Side-chain replacements in a minibinder against DMP19

Our target was a protein from Roseovarius that contains the C-terminal domain of the DNA mimic DMP19, and the sequence used may be just one domain of it. The site was a largely helical surface, mixing hydrophobic patches with polar and acidic side chains.

Target sequence: MNLPDDPWNRFVLRAVEEAPQIEAEKPLYALFWYQSEVNNGGHLQYFLNVTEPGEWHIAVDAARSIGQDEVAANLAQAVALWESVEHRAPNTTEEFVDEALEDEFGHFDRKFYELEGPFRQAFENAIE

Starting binder, 82 residues: MNEFEEGYEKIEKAKKEGKLDEYGKALKDLVDLYEKYGDKDDKAVVAKLRYLKSLLEVFEIATPSQRKRLMERIPINPLPRR

Predicted structure:
Amino acid sequence: MNLPDDPWNRFVLRAVEEAPQIEAEKPLYALFWYQSEVNNGGHLQYFLNVTEPGEWHIAVDAARSIGQDEVAANLAQAVALWESVEHRAPNTTEEFVDEALEDEFGHFDRKFYELEGPFRQAFENAIE
Amino acid sequence: MNEFEEGYEKIEKAKKEGKLDEYGKALKDLVDLYEKYGDKDDKAVVAKLRYLKSLLEVFEIATPSQRKRLMERIPINPLPRR
């Protein structure tokens, strides 16, 4: 095994093997899973896979704390939309997601992809 | 079925069968597809390619135990959509 010199590689290996060991790491874990889900399947995938509402509020605060205010604002707006869906249809599952909802989350996805480069750099700086 | 769909199906098949070497090969093939055929003016494609390349790099240096956990926990295939 070669040494995992890249900070992102070291963090990924930790994230799949263990939960945060200290409270100060929780924001960075929340950001890692947020970007992983959105980069793979967008905000709708993120909300369907992360069932703990507290986690996405942690992710908003964490994005702000690493200086990524536009990402934080975009996610906060997506959270507001998702919470409104839960209020109207509290048992929504992936089997019942309609086309209009996919279109609304698509806006937040496109915004994140525009911001992703600088976000990734800020995240990597924070986990060094 | 198009090449991207075939690429994602190879990933899912290897994951279901627990075959780490096939999963790594399928992941590399998927990265190659995005590099060759992905629209580099599409920000979603650029972000996805960066994500997959990073995951491939991690997977290649990981132990078998770490590879198993990467395969189980890191998302690659999008959720089905209507």

The binder met this surface with its third and fourth helices and nearby loops. All structures and all shifts in binding were computed, and none was checked by experiment. Each mutant was made from, and compared with, the best design so far, which we will call the reference.

Mutant 1. We begin with A47W, in the binder's third helix, where the alanine rested against target E116. Predicted affinity after this replacement was sharply reduced, and no reliable pose emerged. Tryptophan was probably too large for a spot where a methyl group already reached the target. Alanine stayed.

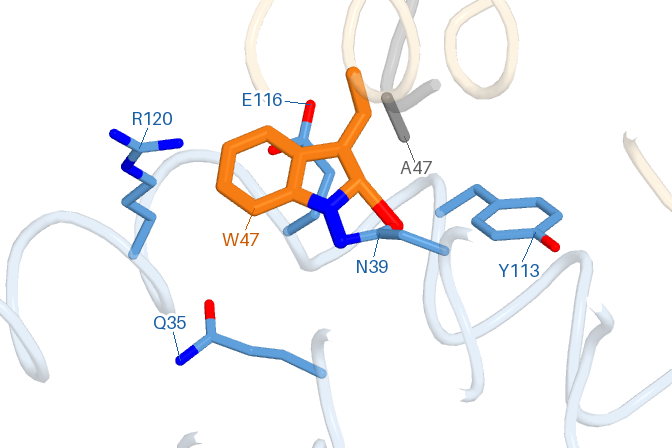
A47W near target N39, Y113 and E116, with the old side chain gray, the new one orange and target residues blue. Only one of the repeated predictions is pictured each time, with dashes for its possible hydrogen bonds; the text goes by what most predictions agree on, which may be fewer bonds.

Mutant 2. Next came A44L and R81H. A44, in the third helix, lay against target Y113, while R81, in the tail, grazed target E102. With this pair, the modelled association seemed to deteriorate. L44 still met Y113 and H81 settled against E102, but binder K43 lost its contact with Y113. Leucine may have crowded its neighbour, or the tail may have missed its positive charge. Neither was kept.

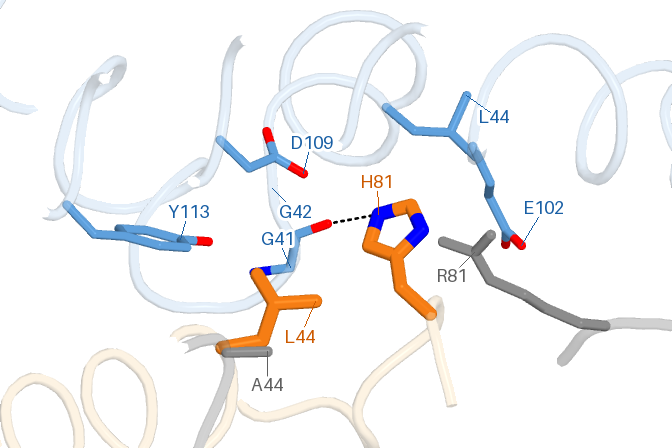
R81H and A44L near target E102 and Y113, with the old binder overlaid on the new pose.

Mutant 3. Y51H changed a third-helix tyrosine that lay across target S36, N39 and N40. The model suggested that it left affinity higher than before. Histidine retained S36 and N39, and binder I61 gained target N9, although several contacts went, including the hydrogen bond from binder K48 to N40. A smaller polar ring perhaps fitted this polar patch more comfortably. This mutant became the reference.

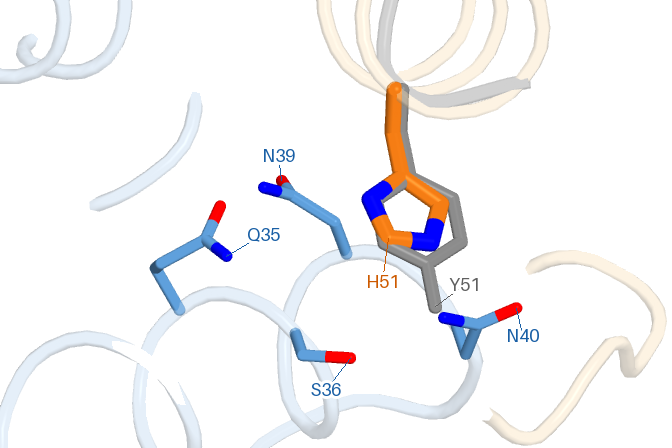
Y51H beside target Q35, S36, N39 and N40.

Mutant 4. Here E57K, L70Q and I76V came together. E57, in the third helix, sat near the like-charged target D6; L70, in the fourth, pressed on target V16; and loop residue I76 brushed target N40. The binder was expected to bind far less tightly, and it had no dependable pose. Putting polar glutamine against a hydrophobic valine was a plausible cause, though it was not tested alone. The reference stood.

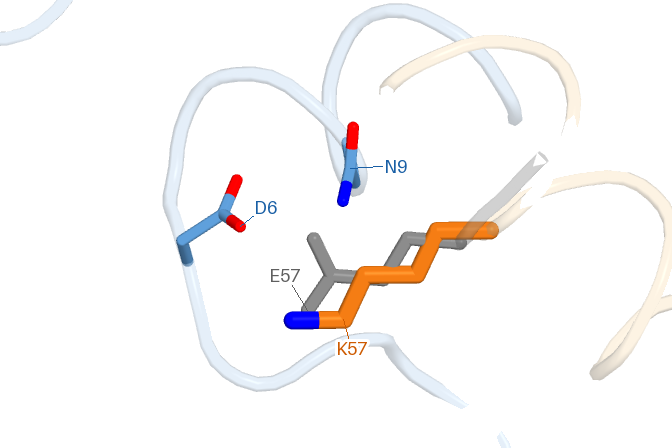
E57K beside target D6 and N9.

Mutant 5. R50E and H51N altered neighbours in the third helix. R50 formed a salt bridge with target E116, and H51 touched target S36 and N39. The prediction was a regression from the reference. E50 made no lasting contact, N51 kept only N39, and binder N77 lost its backbone hydrogen bond to target N40. Placing an acid near an acid, shrinking the ring to an amide, or both could have been responsible. We kept neither.

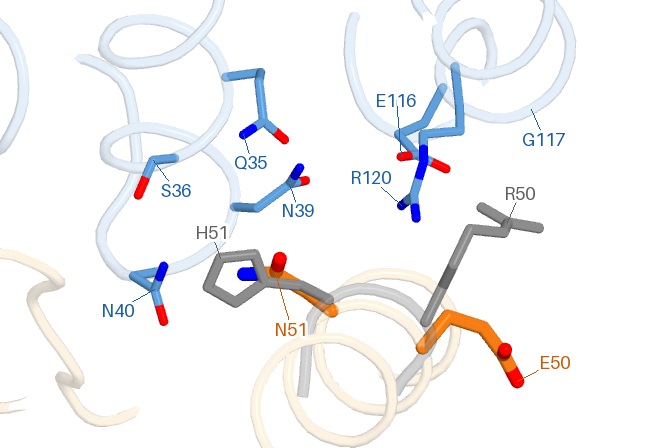
H51N and R50E near target S36, N39, N40 and E116.

Mutant 6. This one combined I61H, R69W and L70I. I61, late in the third helix, touched target P4 and N9. In the fourth helix, R69 and L70 both leaned on target V16, and R69 paired with target E17. Computed affinity was greatly reduced, with no trustworthy pose. Tryptophan could not preserve the salt bridge, and beta-branched isoleucine may have fitted poorly, but their effects could not be separated from that of the histidine. All were dropped.

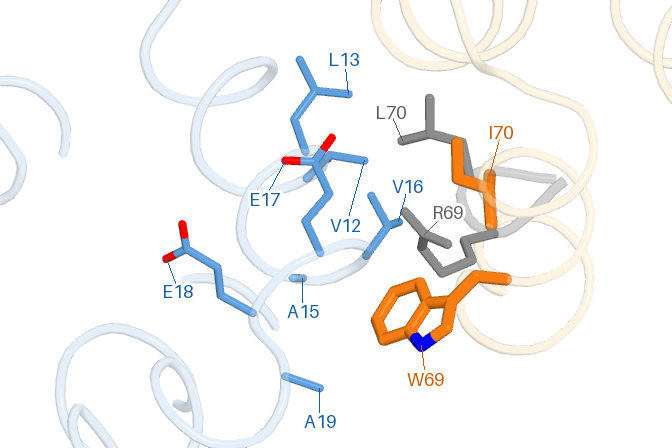
R69W and L70I near target L13, V16 and E17.

Mutant 7. Now consider S54R and E57A in the third helix, with N77R in the final loop. S54 hydrogen-bonded to target R120, E57 lay near target D6, and N77 bonded to target N40 and Q45. The modelled association seemed to weaken. R54 and R77 formed salt bridges with target E124 and E94, respectively, while A57 just reached target L3. However, R54 sat near the positive R120, and the backbone bond to N40 disappeared. Those costs may have outweighed the new ion pairs, and the reference was unchanged.

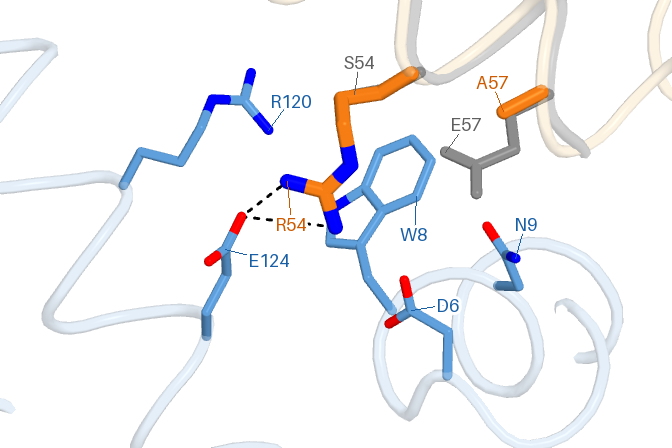
S54R and E57A near target D6, W8, R120 and E124.

Mutant 8. K43L changed a third-helix lysine lying on target Y113 and E114, and N77S changed the loop asparagine bonded to target N40 and Q45. The model put affinity higher than before. L43 rested on Y113, while S77 kept its predecessor's bonds and added another to N40. Binder A47 shifted from target E116 to N39, binder K48 made a backbone-to-backbone bond with N39, and binder S54 let go of target R120. Closer seating around N39 and N40 may explain the gain, though neither replacement could be credited alone. Both entered the reference.

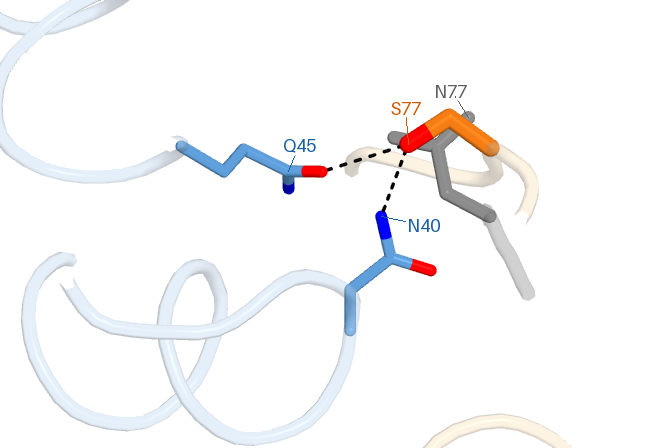
N77S beside target N40 and Q45.

Mutant 9. I74F, I76V and P80L all fell in the final loop. I74 nestled against target V16, F32 and W33, I76 skimmed target N40, and P80 had no persistent partner. The binder was expected to bind less tightly. F74 touched target V12 and F32 but missed V16 and W33, V76 still skimmed N40, and L80 found no partner. The loop may have sat less well in this combination, which was set aside.

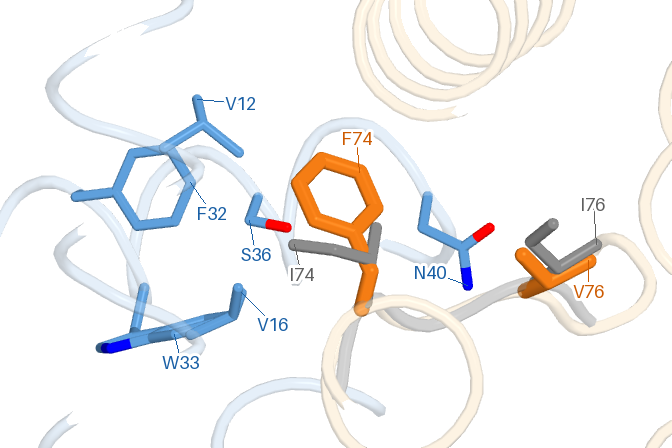
I74F and I76V near target V12, V16, F32, W33 and N40.

Mutant 10. A62K replaced an alanine in the turn between the third and fourth helices, in slight contact with target L13. The prediction was a large regression, without a convincing pose. A long, charged side chain probably had no suitable room beside that hydrophobic residue. Alanine was retained.

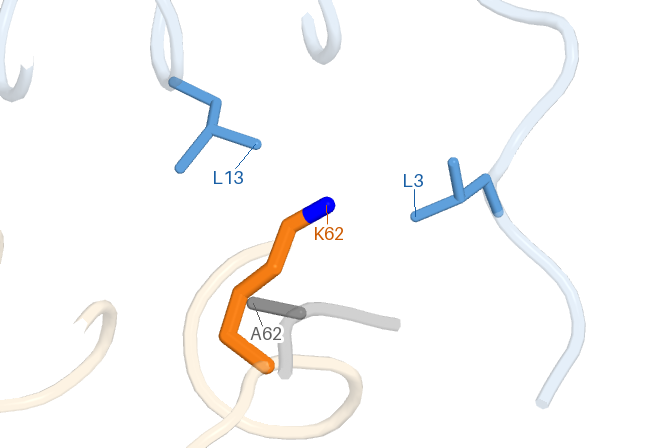
A62K near target L3 and L13.

Mutant 11. Here E60D accompanied I74F and I76V. E60, in the third helix, had no regular partner; in the loop, I74 met target V16, F32 and W33, and I76 brushed target N40. Predicted affinity was essentially unchanged. D60 stayed free and V76 peripheral, but this time F74 kept the isoleucine's partners and added target V12. Phenylalanine could apparently be accommodated, so it could not simply be blamed for mutant 9. The reference stood.

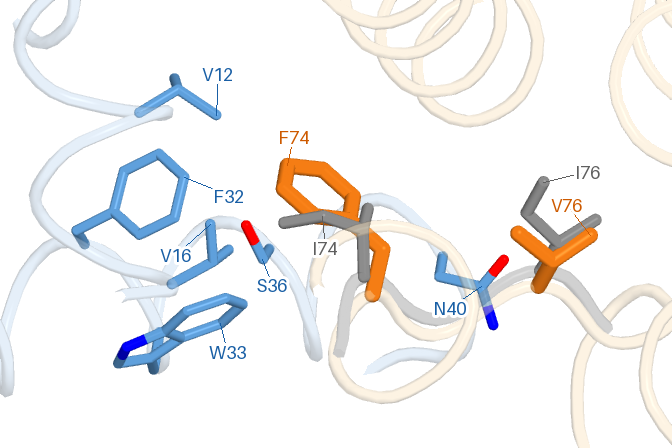
I74F and I76V beside target V12, V16, F32, W33 and S36.

Mutant 12. I61R replaced the third-helix isoleucine that lay on target P4 and N9. The modelled association seemed to hold. Arginine made only glancing contact with target N2, P4 and N9, suggesting an edge position where close packing mattered little. It was not adopted.

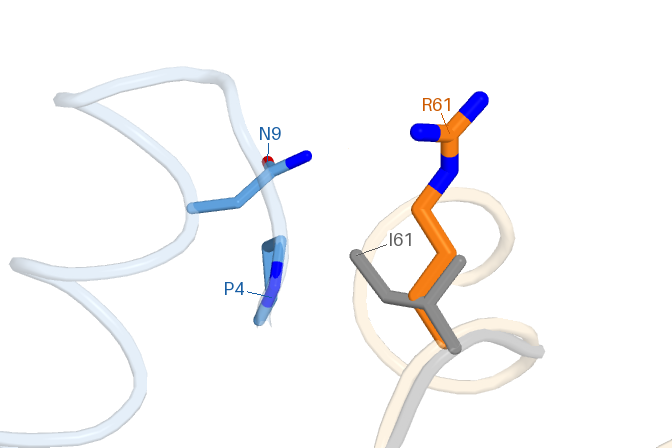
I61R beside target P4 and N9.

Mutant 13. This mutant carried D32E in the second helix, with I76V and P80L in the final loop. Neither D32 nor P80 had a stable target contact, and I76 only grazed target N40. The model suggested higher affinity than before. E32 and V76 behaved like their predecessors, but L80 now lay against target L44, L48 and V97, while binder S77 gave up its side-chain bonds to target N40 and Q45. Covering that hydrophobic patch was the likeliest benefit. Leucine had missed it in mutant 9, so context apparently mattered. All three replacements joined the reference.

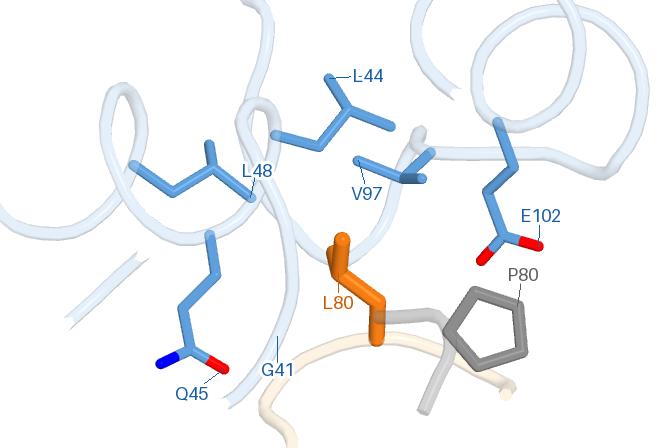
P80L near target L44, L48 and V97, with the old binder overlaid on the new pose.

Mutant 14. L43Y, A47I and E60R all lay in the third helix. L43 touched target Y113, A47 touched target N39 and Y113, and E60 just reached target M1. The binder was expected to bind much less tightly, and no credible pose was found. Extra bulk at position 47 was a suspect, as in mutant 1, although the tyrosine or arginine could have contributed. None was carried forward.

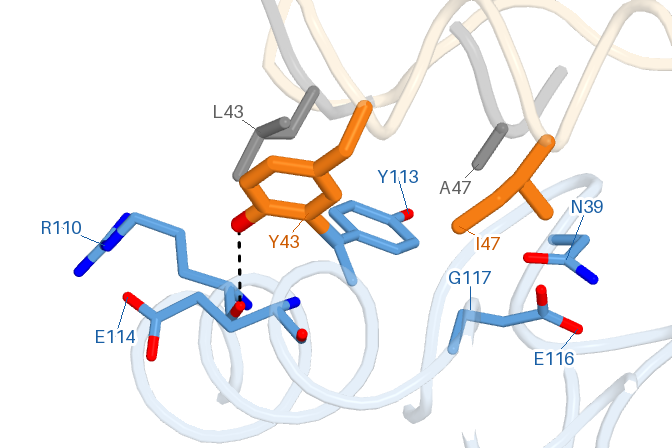
A47I and L43Y near target N39, Y113, E114 and E116.

Mutant 15. P75N changed a loop proline resting on target E37 and N40. The prediction showed no real change from the reference. Asparagine hydrogen-bonded to E37, and binder R73 bonded to the backbone of target V16. These polar gains perhaps just offset the proline's packing and rigidity. Proline stayed.

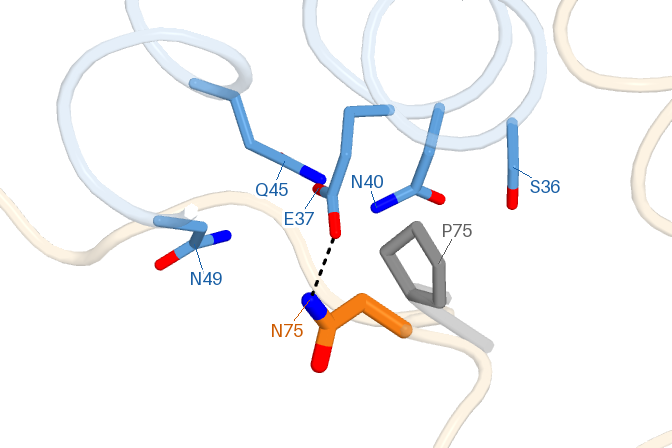
P75N near target S36, E37 and N40.

Mutant 16. S77L and L80P returned us to the final loop, where the S77 backbone bonded to target N40 and L80 covered target L44, L48 and V97. Computed affinity was reduced. L77 preserved the backbone bond, but P80 left the hydrophobic patch and merely brushed target E102. That supported a role for L80, although S77L may also have cost something. The reference was retained.

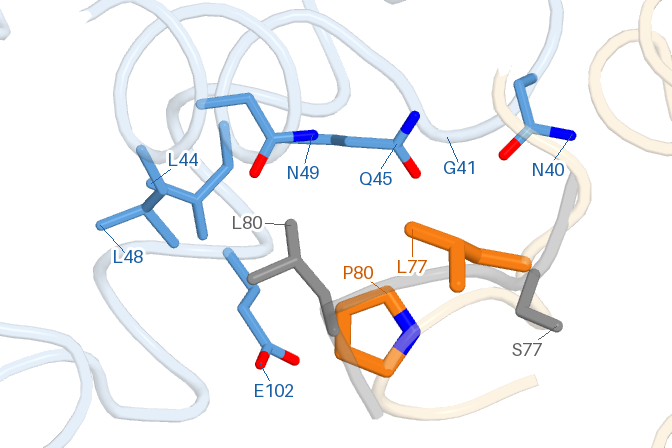
L80P and S77L near target N40, L44, L48 and E102.

Mutant 17. L43F altered the third-helix leucine on target Y113, and Q66K the fourth-helix glutamine on target L13. The modelled association seemed to deteriorate markedly. Yet F43 touched both Y113 and target E114, and K66 kept L13 while forming a salt bridge with target E17. Binder A47 did lose target N39, perhaps because the ring nudged the helix, but the contacts did not explain so large a drop. Both were discarded.

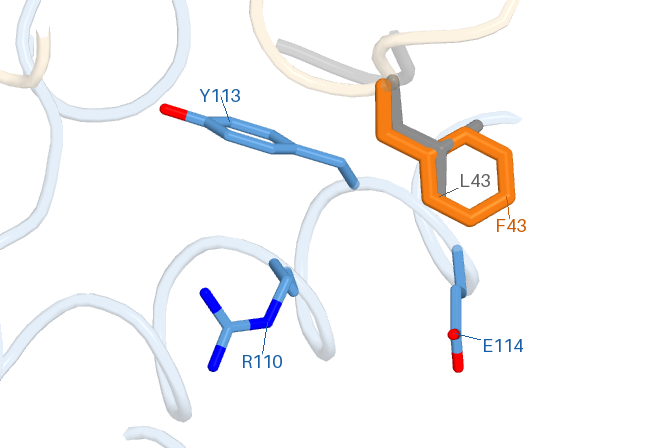
L43F beside target R110, Y113 and E114.

The best design was therefore mutant 13, carrying D32E, K43L, Y51H, I76V, N77S and P80L. It was predicted to bind far better than the starting binder, with a confidently modelled interface.

Final sequence: MNEFEEGYEKIEKAKKEGKLDEYGKALKDLVELYEKYGDKDDLAVVAKLRHLKSLLEVFEIATPSQRKRLMERIPVSPLLRR

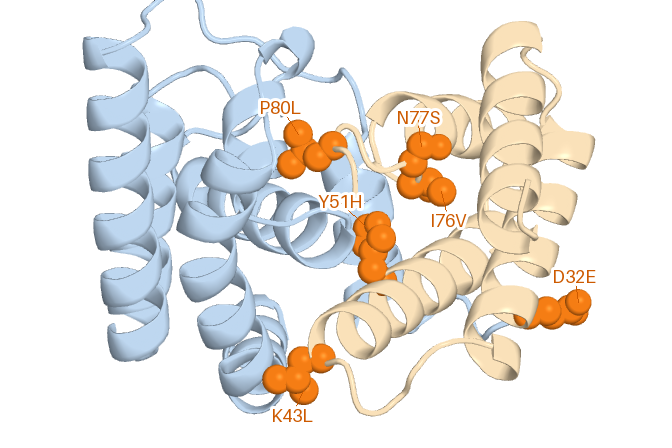
The whole final complex, with the target pale blue, the binder pale orange and side chains that differ from the start as orange spheres.

So what did this target want? The predictions favored a compact third-helix face: leucine at binder position 43 and alanines at 44 and 47 against target Y113, with histidine at 51 over target S36, N39 and N40. Target N40 also took hydrogen bonds from binder K48 and the backbone of S77. Binder V58, L70 and I74 covered the target's hydrophobic surface around L13, V16, F32 and W33, binder R69 paired with target E17, and L80 reached the patch at target L44, L48 and V97. Binder positions 61 and 75 each tolerated a polar substitute.

The predictions argued most directly against tryptophan at binder position 47 and lysine at 62. From combined replacements, they also cautioned against aromatic rings at 43, an acid at 50, arginine at 54 and changes to R69 or L70. Overall, they favored close fit and hydrophobic coverage, while added salt bridges did not rescue the mutants that gained them.